# Substitutions in an antibody Fv against a Methanosarcinales nucleotidyltransferase domain protein

Target sequence: MDKSSFLEDISKTLAGLKEVDTAYVFGSFLERKNFNDIDVALLLSESLDPYQSLKFSLRIAGELERRIRPRFEFDVKILNSSPIEFQFEVIKKGHIIFSRNESNRIDYESEVISAYLDLKYMYDLIDKELLARA

Starting Fv sequences: VH: EVQLVQSGAEVKKPGESLKISCKGSGYSLTADHIGWVRQMPGKGLEWMGIILLNSSRTRYSPSFQGQVTISADKSITTAYLQWSSLKASDTAMYYCARVELPRGILWMALWGQGTLVTVSS VL: DIVMTQTPLSSPVTLGQPASISCRSSQSLVDDDGDTHLSWLQQRPGQPPRLLIYEGSNRFSGVPDRFSGSGAGTDFTLKISRVEAEDVGVYYCMQALYFLLTFGGGTKVEIK

Predicted structure:
């Protein structure tokens, strides 16, 4: 399967949705030929509450499944409302397939990286204290 | 050509204030992050902190928290390093560098030429 | 804080001979994804620092192939296969694992 052409089709579909600032593909689609679904992570231009985020993600998954051929299941996640650890994983391992405003994306990614590394430092410090007790 | 151009050398007395600058030019720097590094005479490099130019969000090394102020004016793509009251121990070369974080891995490939600050009676 | 220890402090070398600089960190610089958060910088006399090696072993653009970085975990080495006059200066390792950067103390390479 030609993944480049496939990703371009996904990008074009998402570009038509003004709510979407940036989109990533991640997970098994990038890593292996054999995959069951396509994981997509979206950064929205404006944050939505958790219920509206869920509704939006389901609507986008449905839209992608209708338009993209060959048909795959899409698992859509909204980055704005996701835990910081997940946001970092997507930035680290994911592949950018659409960016409406590159400057905004770079700022977003840098803020996530900064926040995650602060959290990681704190967790590693706690782990060191637990090991010292042993 | 992308460059970081720092303000000129300064000779100051203890207790005086000072603000030095690091201006980006050439390629687009709208999403750049600027880090500051101190090098005391005859000594090694010390990390001072970073500013995200677009949001003006800063993060300081613990050793420099409360000792200096890092700020920016993104309309002119400029970061600043500022002291309210200089000490003789602030005598050093100060470098700025563009910080990139591809995949969360920090790079500093673009450096300013340095600003020598001399603080003496 | 992550402590970076460089050896030797000074490395006088005959032109055309190799130089080897060691950097040891107080903890692993390899993250959960296997990426190494170590860089090597060169500072020639009177000049700002210059990036030589990133991610432990990758030469930055424009860096001659006589420079090589190796190592993993906590022990890293910068090698200069044949020292040239332009290689005189101070070399620093730098870690940025938690965005809390620390530098090694530096190694002065000079021609004897």

The target was a polymerase beta nucleotidyltransferase domain-containing protein from Methanosarcinales. The site considered was helical, taking in Phe88, Lys92, Lys93 and a stretch of mixed hydrophobic, polar and charged residues from Ser103 to Lys128.

Binder residues carry the prefix H: (heavy chain) or L: (light chain), and unprefixed residues belong to the target. Numbering is sequential along each chain. All structures and effects on binding were computed predictions, not measurements. Each trial was built on and compared with the working design, the best so far. Initially this was the starting Fv, which could not be placed reliably on the target.

## Trial 1: H:Leu52Gln

The H:Leu52Gln substitution seemed to help predicted binding greatly. With leucine at this CDR-H2 position, the Fv had no settled placement. With glutamine it had one, and the new residue hydrogen-bonded to target Ser110 and Glu111. A polar side chain probably suited this hydroxyl and carboxylate better than leucine, whose side chain can bond to neither. The substitution was carried forward.

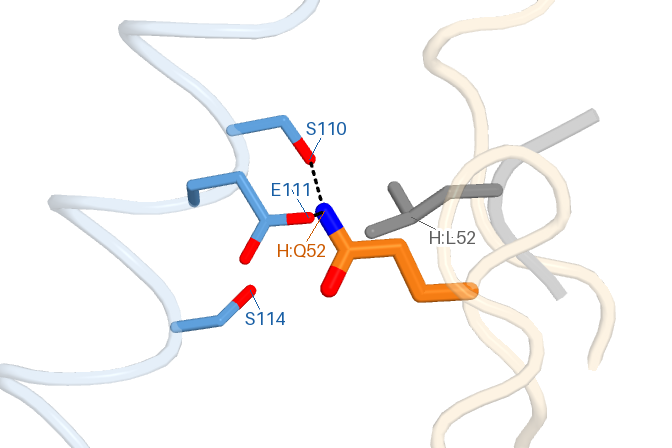
H:Leu52Gln, with the old side chain in gray, the new one in orange, and target Ser110, Glu111 and Ser114 in blue. Throughout, dashed lines are the polar contacts of just the one model drawn; the discussion ignores those that don't recur across predictions.

## Trial 2: L:Asp31Gln

Computed binding for L:Asp31Gln was essentially unaltered. The CDR-L1 aspartate had formed a salt bridge with target Lys92, whereas the neutral glutamine hydrogen-bonded to Lys120. Nearby, L:Asp33 lost its packing against Lys92 and its salt bridge with Lys93. The new bond may have offset these losses. L:Asp31 was retained.

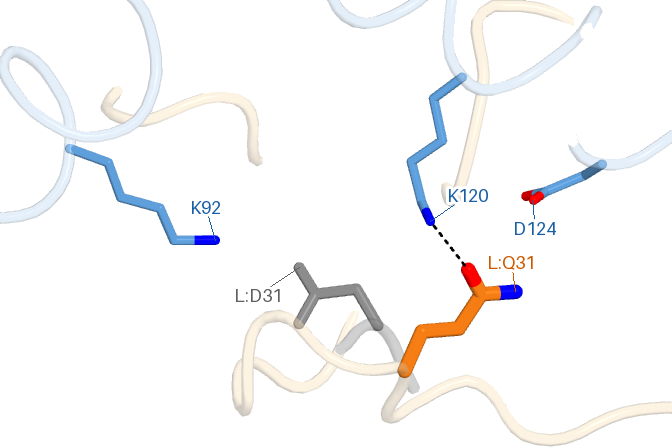
L:Asp31Gln with target Lys92, Lys120 and Asp124.

## Trial 3: H:Gly104Ala and L:Leu97Met

By the model's reckoning, the variant with H:Gly104Ala and L:Leu97Met was a stronger binder than the working design. In CDR-H3, glycine had only grazed target Phe88, Ile113 and Leu117. Alanine packed against Phe88, Tyr116 and Leu117, and H:Leu106 also settled against Leu117. In CDR-L3, methionine brushed Leu117 just as leucine had.

The contacts suggested that alanine's methyl group filled a small hydrophobic space, but neither substitution was tried alone, so the credit could not be divided. Both were carried forward.

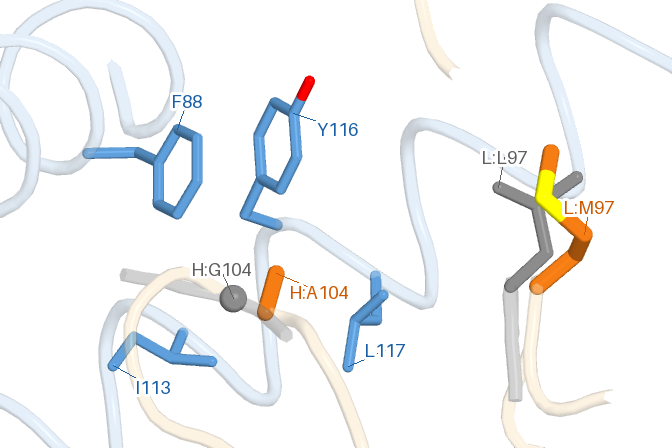
H:Gly104Ala and L:Leu97Met with target Phe88, Ile113, Tyr116 and Leu117.

## Trial 4: H:Arg59Lys and H:Leu101Ile

With H:Arg59Lys and H:Leu101Ile, predicted binding deteriorated sharply. Locally, both looked conservative: lysine in CDR-H2 kept the salt bridge with target Asp118 and packed against it, while isoleucine in CDR-H3 still rested on Ile113.

The losses lay elsewhere. Hydrogen bonds from H:His33 to Ser114 and from H:Gln52 to Glu111 disappeared, as did the salt bridge from H:Arg57 to Asp118. Arginine's broad guanidinium group may have organized this polar network in a way that lysine's amine could not. Neither substitution was kept.

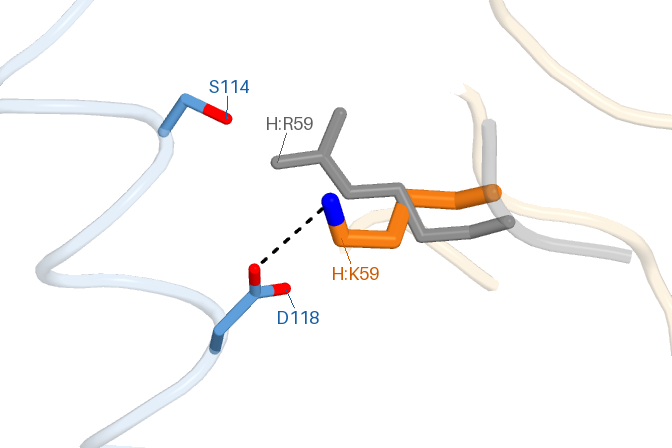
H:Arg59Lys with target Ser114 and Asp118.

## Trial 5: H:Leu101Ile

On its own, H:Leu101Ile seemed to do nothing to predicted binding. Both isomers packed against target Ile113, which apparently accepted either branching pattern. This pointed to H:Arg59Lys, alone or in combination with the isoleucine, as the source of the large loss in trial 4. The working design kept H:Leu101.

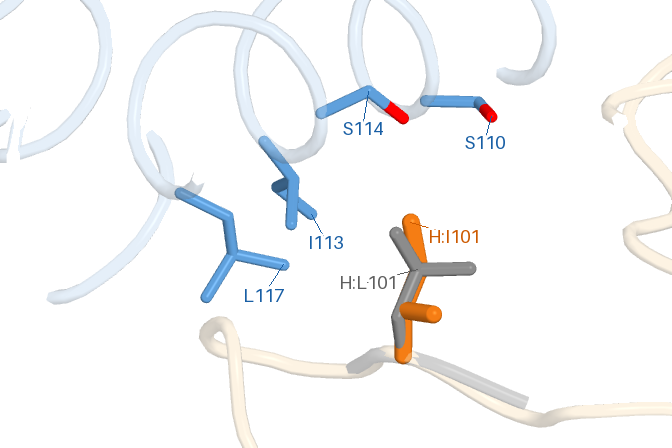
H:Leu101Ile with target Ser110, Ile113, Ser114 and Leu117.

## Trial 6: H:Leu101Tyr and L:Tyr98Phe

The computation for H:Leu101Tyr with L:Tyr98Phe gave weaker binding. H:Tyr101 maintained the packing against target Ile113 and added a hydrogen bond to Ser114. In CDR-L3, phenylalanine still lay against Lys120, Tyr121 and Asp124, but lacked the hydroxyl that had bonded to Asp124.

H:Ala104 exchanged Tyr116 and Leu117 for Ile113, and H:Arg103 came away from Lys92. New contacts, a hydrogen bond from H:Asn54 to Asp107 and packing of L:Asp33 against Lys93, did not make up the difference. Either the added bulk in CDR-H3 or the missing hydroxyl could have been responsible. The pair was set aside.

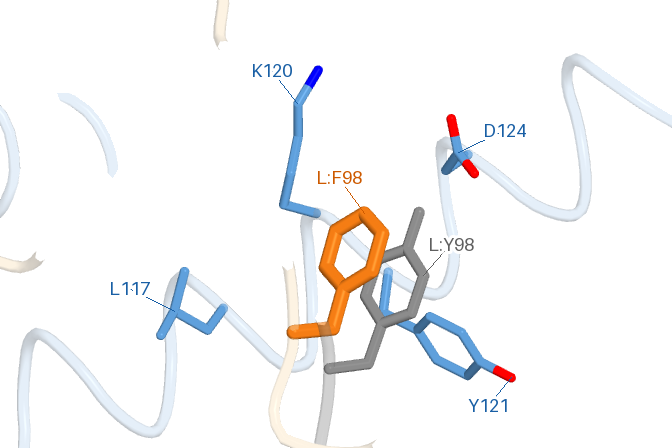
L:Tyr98Phe with target Leu117, Lys120, Tyr121 and Asp124.

## Trial 7: H:Arg57Asn

The model rated the H:Arg57Asn variant a weaker binder than the working design. The CDR-H2 arginine had formed a salt bridge with target Asp118, while the shorter, neutral asparagine found no lasting partner. H:Gln52 also lost its bond to Glu111, and packing lapsed between H:Ala104 and Tyr116 and between H:Leu106 and Leu117. The cost may have come from this wider loosening as much as from the charge. H:Arg57 stayed.

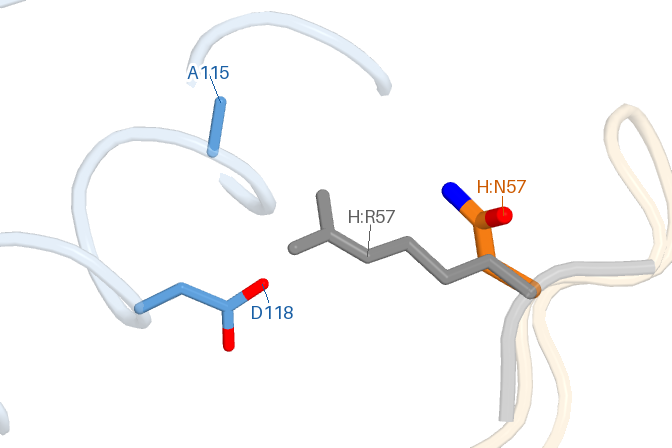
H:Arg57Asn with target Ala115 and Asp118.

## Trial 8: L:Ala96Gly

With L:Ala96Gly, predicted binding improved over the working design. Neither residue at this CDR-L3 position made steady contact with the target, so the contacts did not explain the gain. Glycine permits backbone angles that alanine disfavors, and might have eased the seating of L:Tyr98 and L:Phe99. The substitution was carried forward.

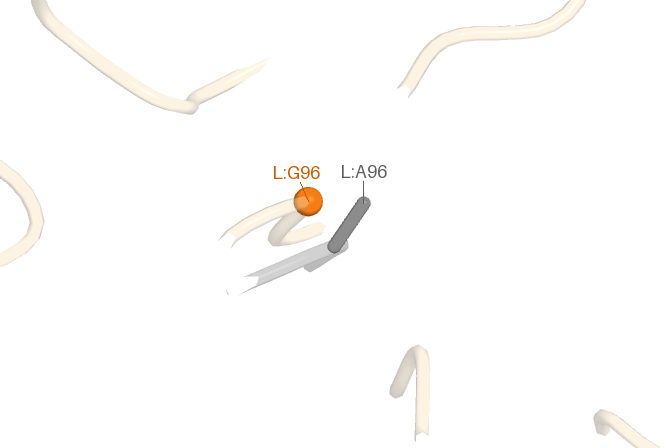
L:Ala96Gly, with no target residue close enough to be drawn.

## Trial 9: H:Arg103Lys

H:Arg103Lys appeared to make no difference to modelled binding. Both CDR-H3 side chains packed against target Lys92. Since like charges form no salt bridge, the contact probably relied on the long aliphatic stem that arginine and lysine share. The working design was unchanged.

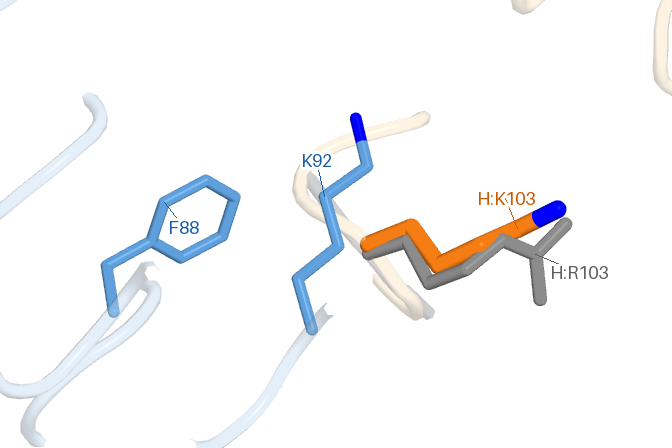
H:Arg103Lys with target Phe88 and Lys92.

## Trial 10: H:Arg57Val and L:Phe99Ser

Computed binding for H:Arg57Val with L:Phe99Ser was far weaker, and the Fv could no longer be placed with confidence. In the working design, H:Arg57 paired with target Asp118, and the ring of L:Phe99 lay across Ser114, Leu117 and Asp118. Valine could offer no salt bridge, and serine little packing surface. Removing neighboring supports together plausibly undid the interface, though their shares were unknown. Both substitutions were dropped.

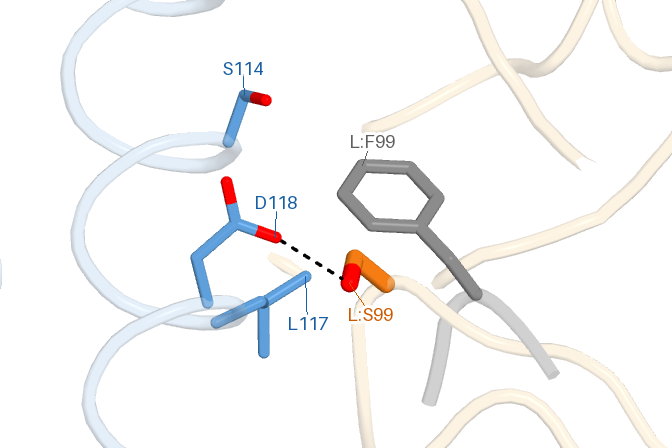
L:Phe99Ser with target Ser114, Leu117 and Asp118.

## Trial 11: H:His33Asp and H:Arg57Pro

As modelled, the variant with H:His33Asp and H:Arg57Pro was a much weaker binder, and it sat differently on the target. The CDR-H1 histidine had hydrogen-bonded to Ser114, but aspartate held no consistent contact. Proline packed against target Ile96, and the arginine's salt bridge with Asp118 was gone.

Adding a negative charge and removing a positive one may have disfavored the approach to Glu111 and Asp118, and proline could also have distorted CDR-H2. Neither was adopted.

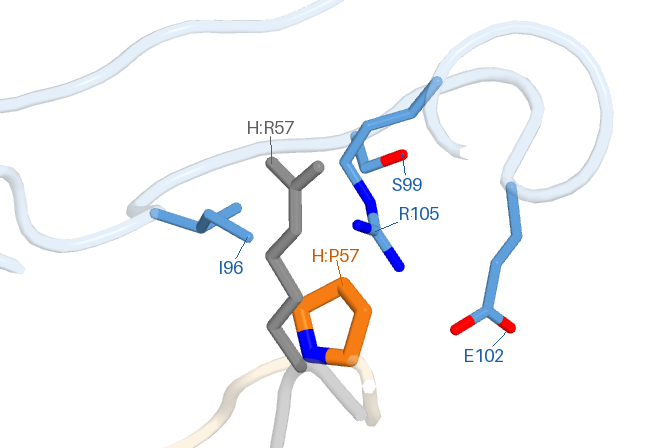
H:Arg57Pro, with the old binder laid onto the new pose, and target Ile96, Ser99, Glu102 and Arg105.

## Trial 12: H:His33Trp and H:Gln52Leu

Together, H:His33Trp and H:Gln52Leu seemed to hurt predicted binding. Tryptophan packed against target Ser114 where histidine had hydrogen-bonded, and leucine merely skimmed Glu111 where glutamine had bonded. H:Arg57 moved its salt bridge from Asp118 to Glu111, H:Arg59 gained a hydrogen bond to Ser114, and the H:Ala31 backbone lost its bond to Ser110.

The result agreed with trial 1 in suggesting that this patch preferred polar partners, although tryptophan's own effect was not isolated. The pair was discarded.

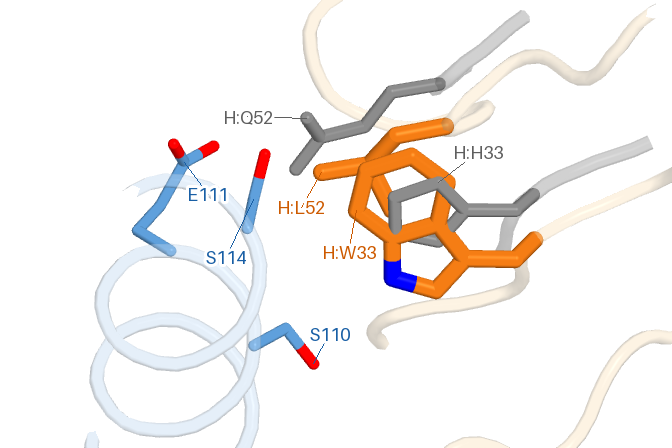
H:His33Trp and H:Gln52Leu with target Ser110, Glu111 and Ser114.

## Trial 13: H:Arg57His

The computation for H:Arg57His gave about the same binding. Histidine only just reached target Asp118, so the salt bridge was lost, along with the bond from H:Gln52 to Glu111. That bridge therefore appeared dispensable. Unlike asparagine in trial 7, histidine left the CDR-H3 packing intact, which may explain why it was tolerated. The working design kept arginine.

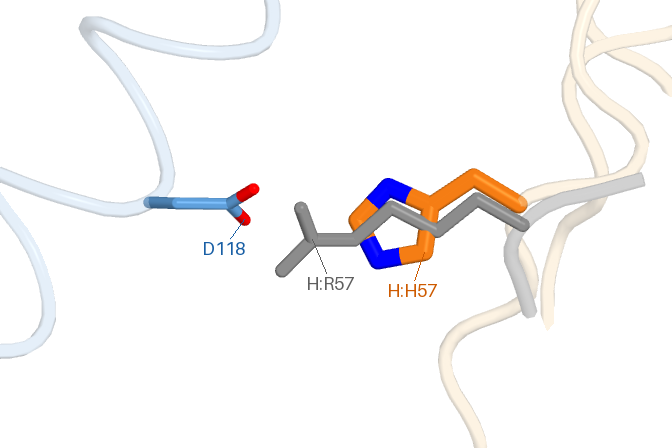
H:Arg57His with target Asp118.

## Trial 14: L:Met97Ile

By the model's estimate, the L:Met97Ile variant was as good a binder as the working design. Methionine had made glancing contact with target Leu117, and isoleucine did so with Leu117 and Lys120. With so little engagement, side-chain shape probably mattered little here. L:Met97 remained.

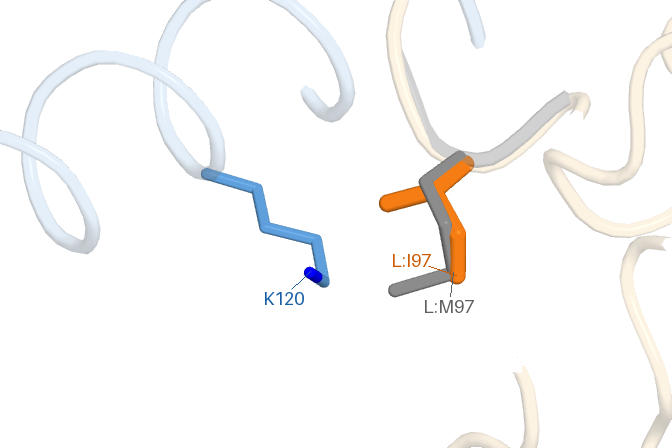
L:Met97Ile with target Lys120.

## Trial 15: H:Gln52Ser

With H:Gln52Ser, predicted binding held steady. The shorter serine scarcely met target Glu111 and did not reproduce glutamine's hydrogen bond. Read alongside trial 1, this suggested that avoiding leucine's hydrophobic bulk mattered more than making that particular bond. Glutamine was retained.

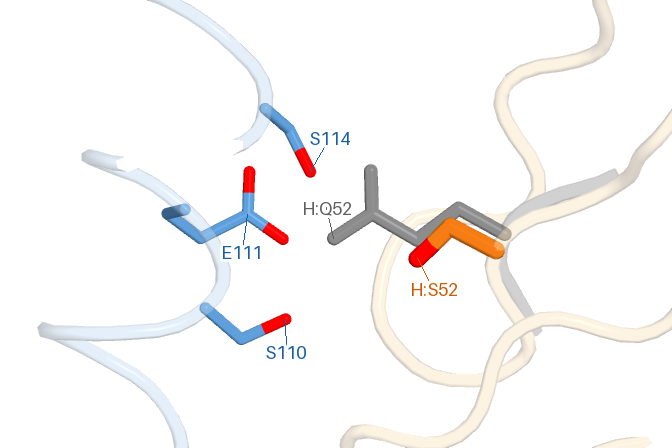
H:Gln52Ser with target Ser110, Glu111 and Ser114.

## Trial 16: H:Asn54Ser

H:Asn54Ser seemed to leave modelled binding where it was. The CDR-H2 asparagine had lightly touched target Asp107, while serine hydrogen-bonded to Glu111. Such a bond may bring little net benefit when it replaces bonds to water. The substitution was not carried forward.

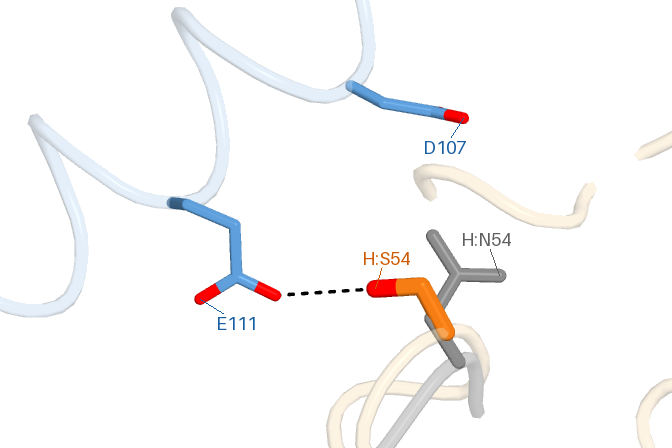
H:Asn54Ser with target Asp107 and Glu111.

## Trial 17: L:Asp35Glu

Computed binding for L:Asp35Glu was about unchanged. The longer CDR-L1 acid kept the salt bridge with target Lys92, whose flexible side chain presumably accommodated the extra methylene. Elsewhere, H:Thr30 gained a hydrogen bond to Asp107 and H:Gln52 lost its bond to Glu111. L:Asp35 stayed.

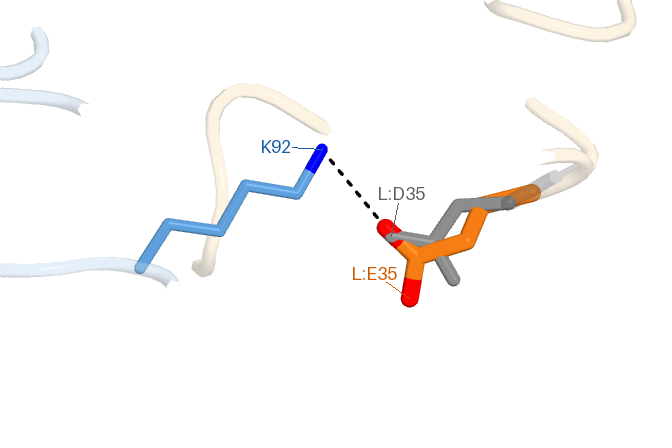
L:Asp35Glu with target Lys92.

## The final design

The best-ranked design was the trial 8 variant, carrying H:Leu52Gln, H:Gly104Ala, L:Ala96Gly and L:Leu97Met. Its interface was modelled with confidence, and its predicted binding was far better than that of the starting Fv.

Final Fv sequences: VH: EVQLVQSGAEVKKPGESLKISCKGSGYSLTADHIGWVRQMPGKGLEWMGIIQLNSSRTRYSPSFQGQVTISADKSITTAYLQWSSLKASDTAMYYCARVELPRAILWMALWGQGTLVTVSS VL: DIVMTQTPLSSPVTLGQPASISCRSSQSLVDDDGDTHLSWLQQRPGQPPRLLIYEGSNRFSGVPDRFSGSGAGTDFTLKISRVEAEDVGVYYCMQGMYFLLTFGGGTKVEIK

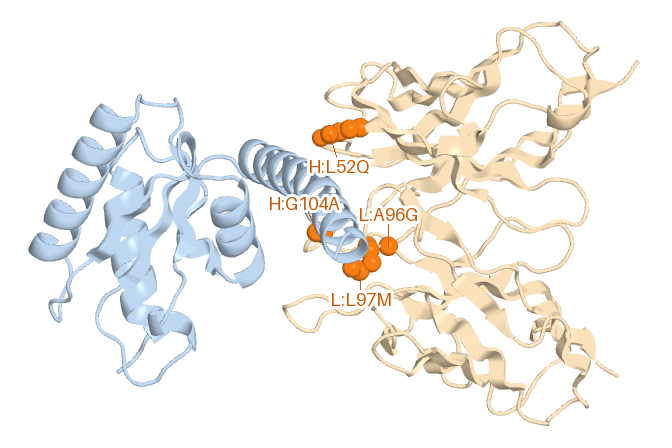
The whole final complex, with the target in pale blue, the binder in pale orange and the side chains that differ from the start as orange spheres.

## What the predictions favored for this target

At the hydrophobic patch of target Phe88, Ile113, Tyr116 and Leu117, the predictions favored nonpolar partners: the small H:Ala104, leucine or isoleucine at H:101, H:Leu106 and the aromatic L:Phe99. L:Tyr98 extended the packing to Tyr121 and bonded to Asp124. Glycine was preferred to alanine at L:96, despite making no steady contact.

Along Ser110, Glu111, Ser114 and Asp118, they favored polar and basic residues: H:His33, glutamine or serine at H:52, arginine or histidine at H:57, and arginine at H:59. The acidic L:Asp31, L:Asp33 and L:Asp35 faced the Lys92 and Lys93 patch, with glutamine tolerated at L:31 and glutamate at L:35.

The clearest choices to avoid were leucine at H:52, asparagine at H:57 and, by inference, lysine at H:59. Aspartate or tryptophan at H:33, valine or proline at H:57, tyrosine at H:101, phenylalanine at L:98 and serine at L:99 all appeared in variants predicted to bind less well, but were tried only in pairs, so their individual costs remained uncertain.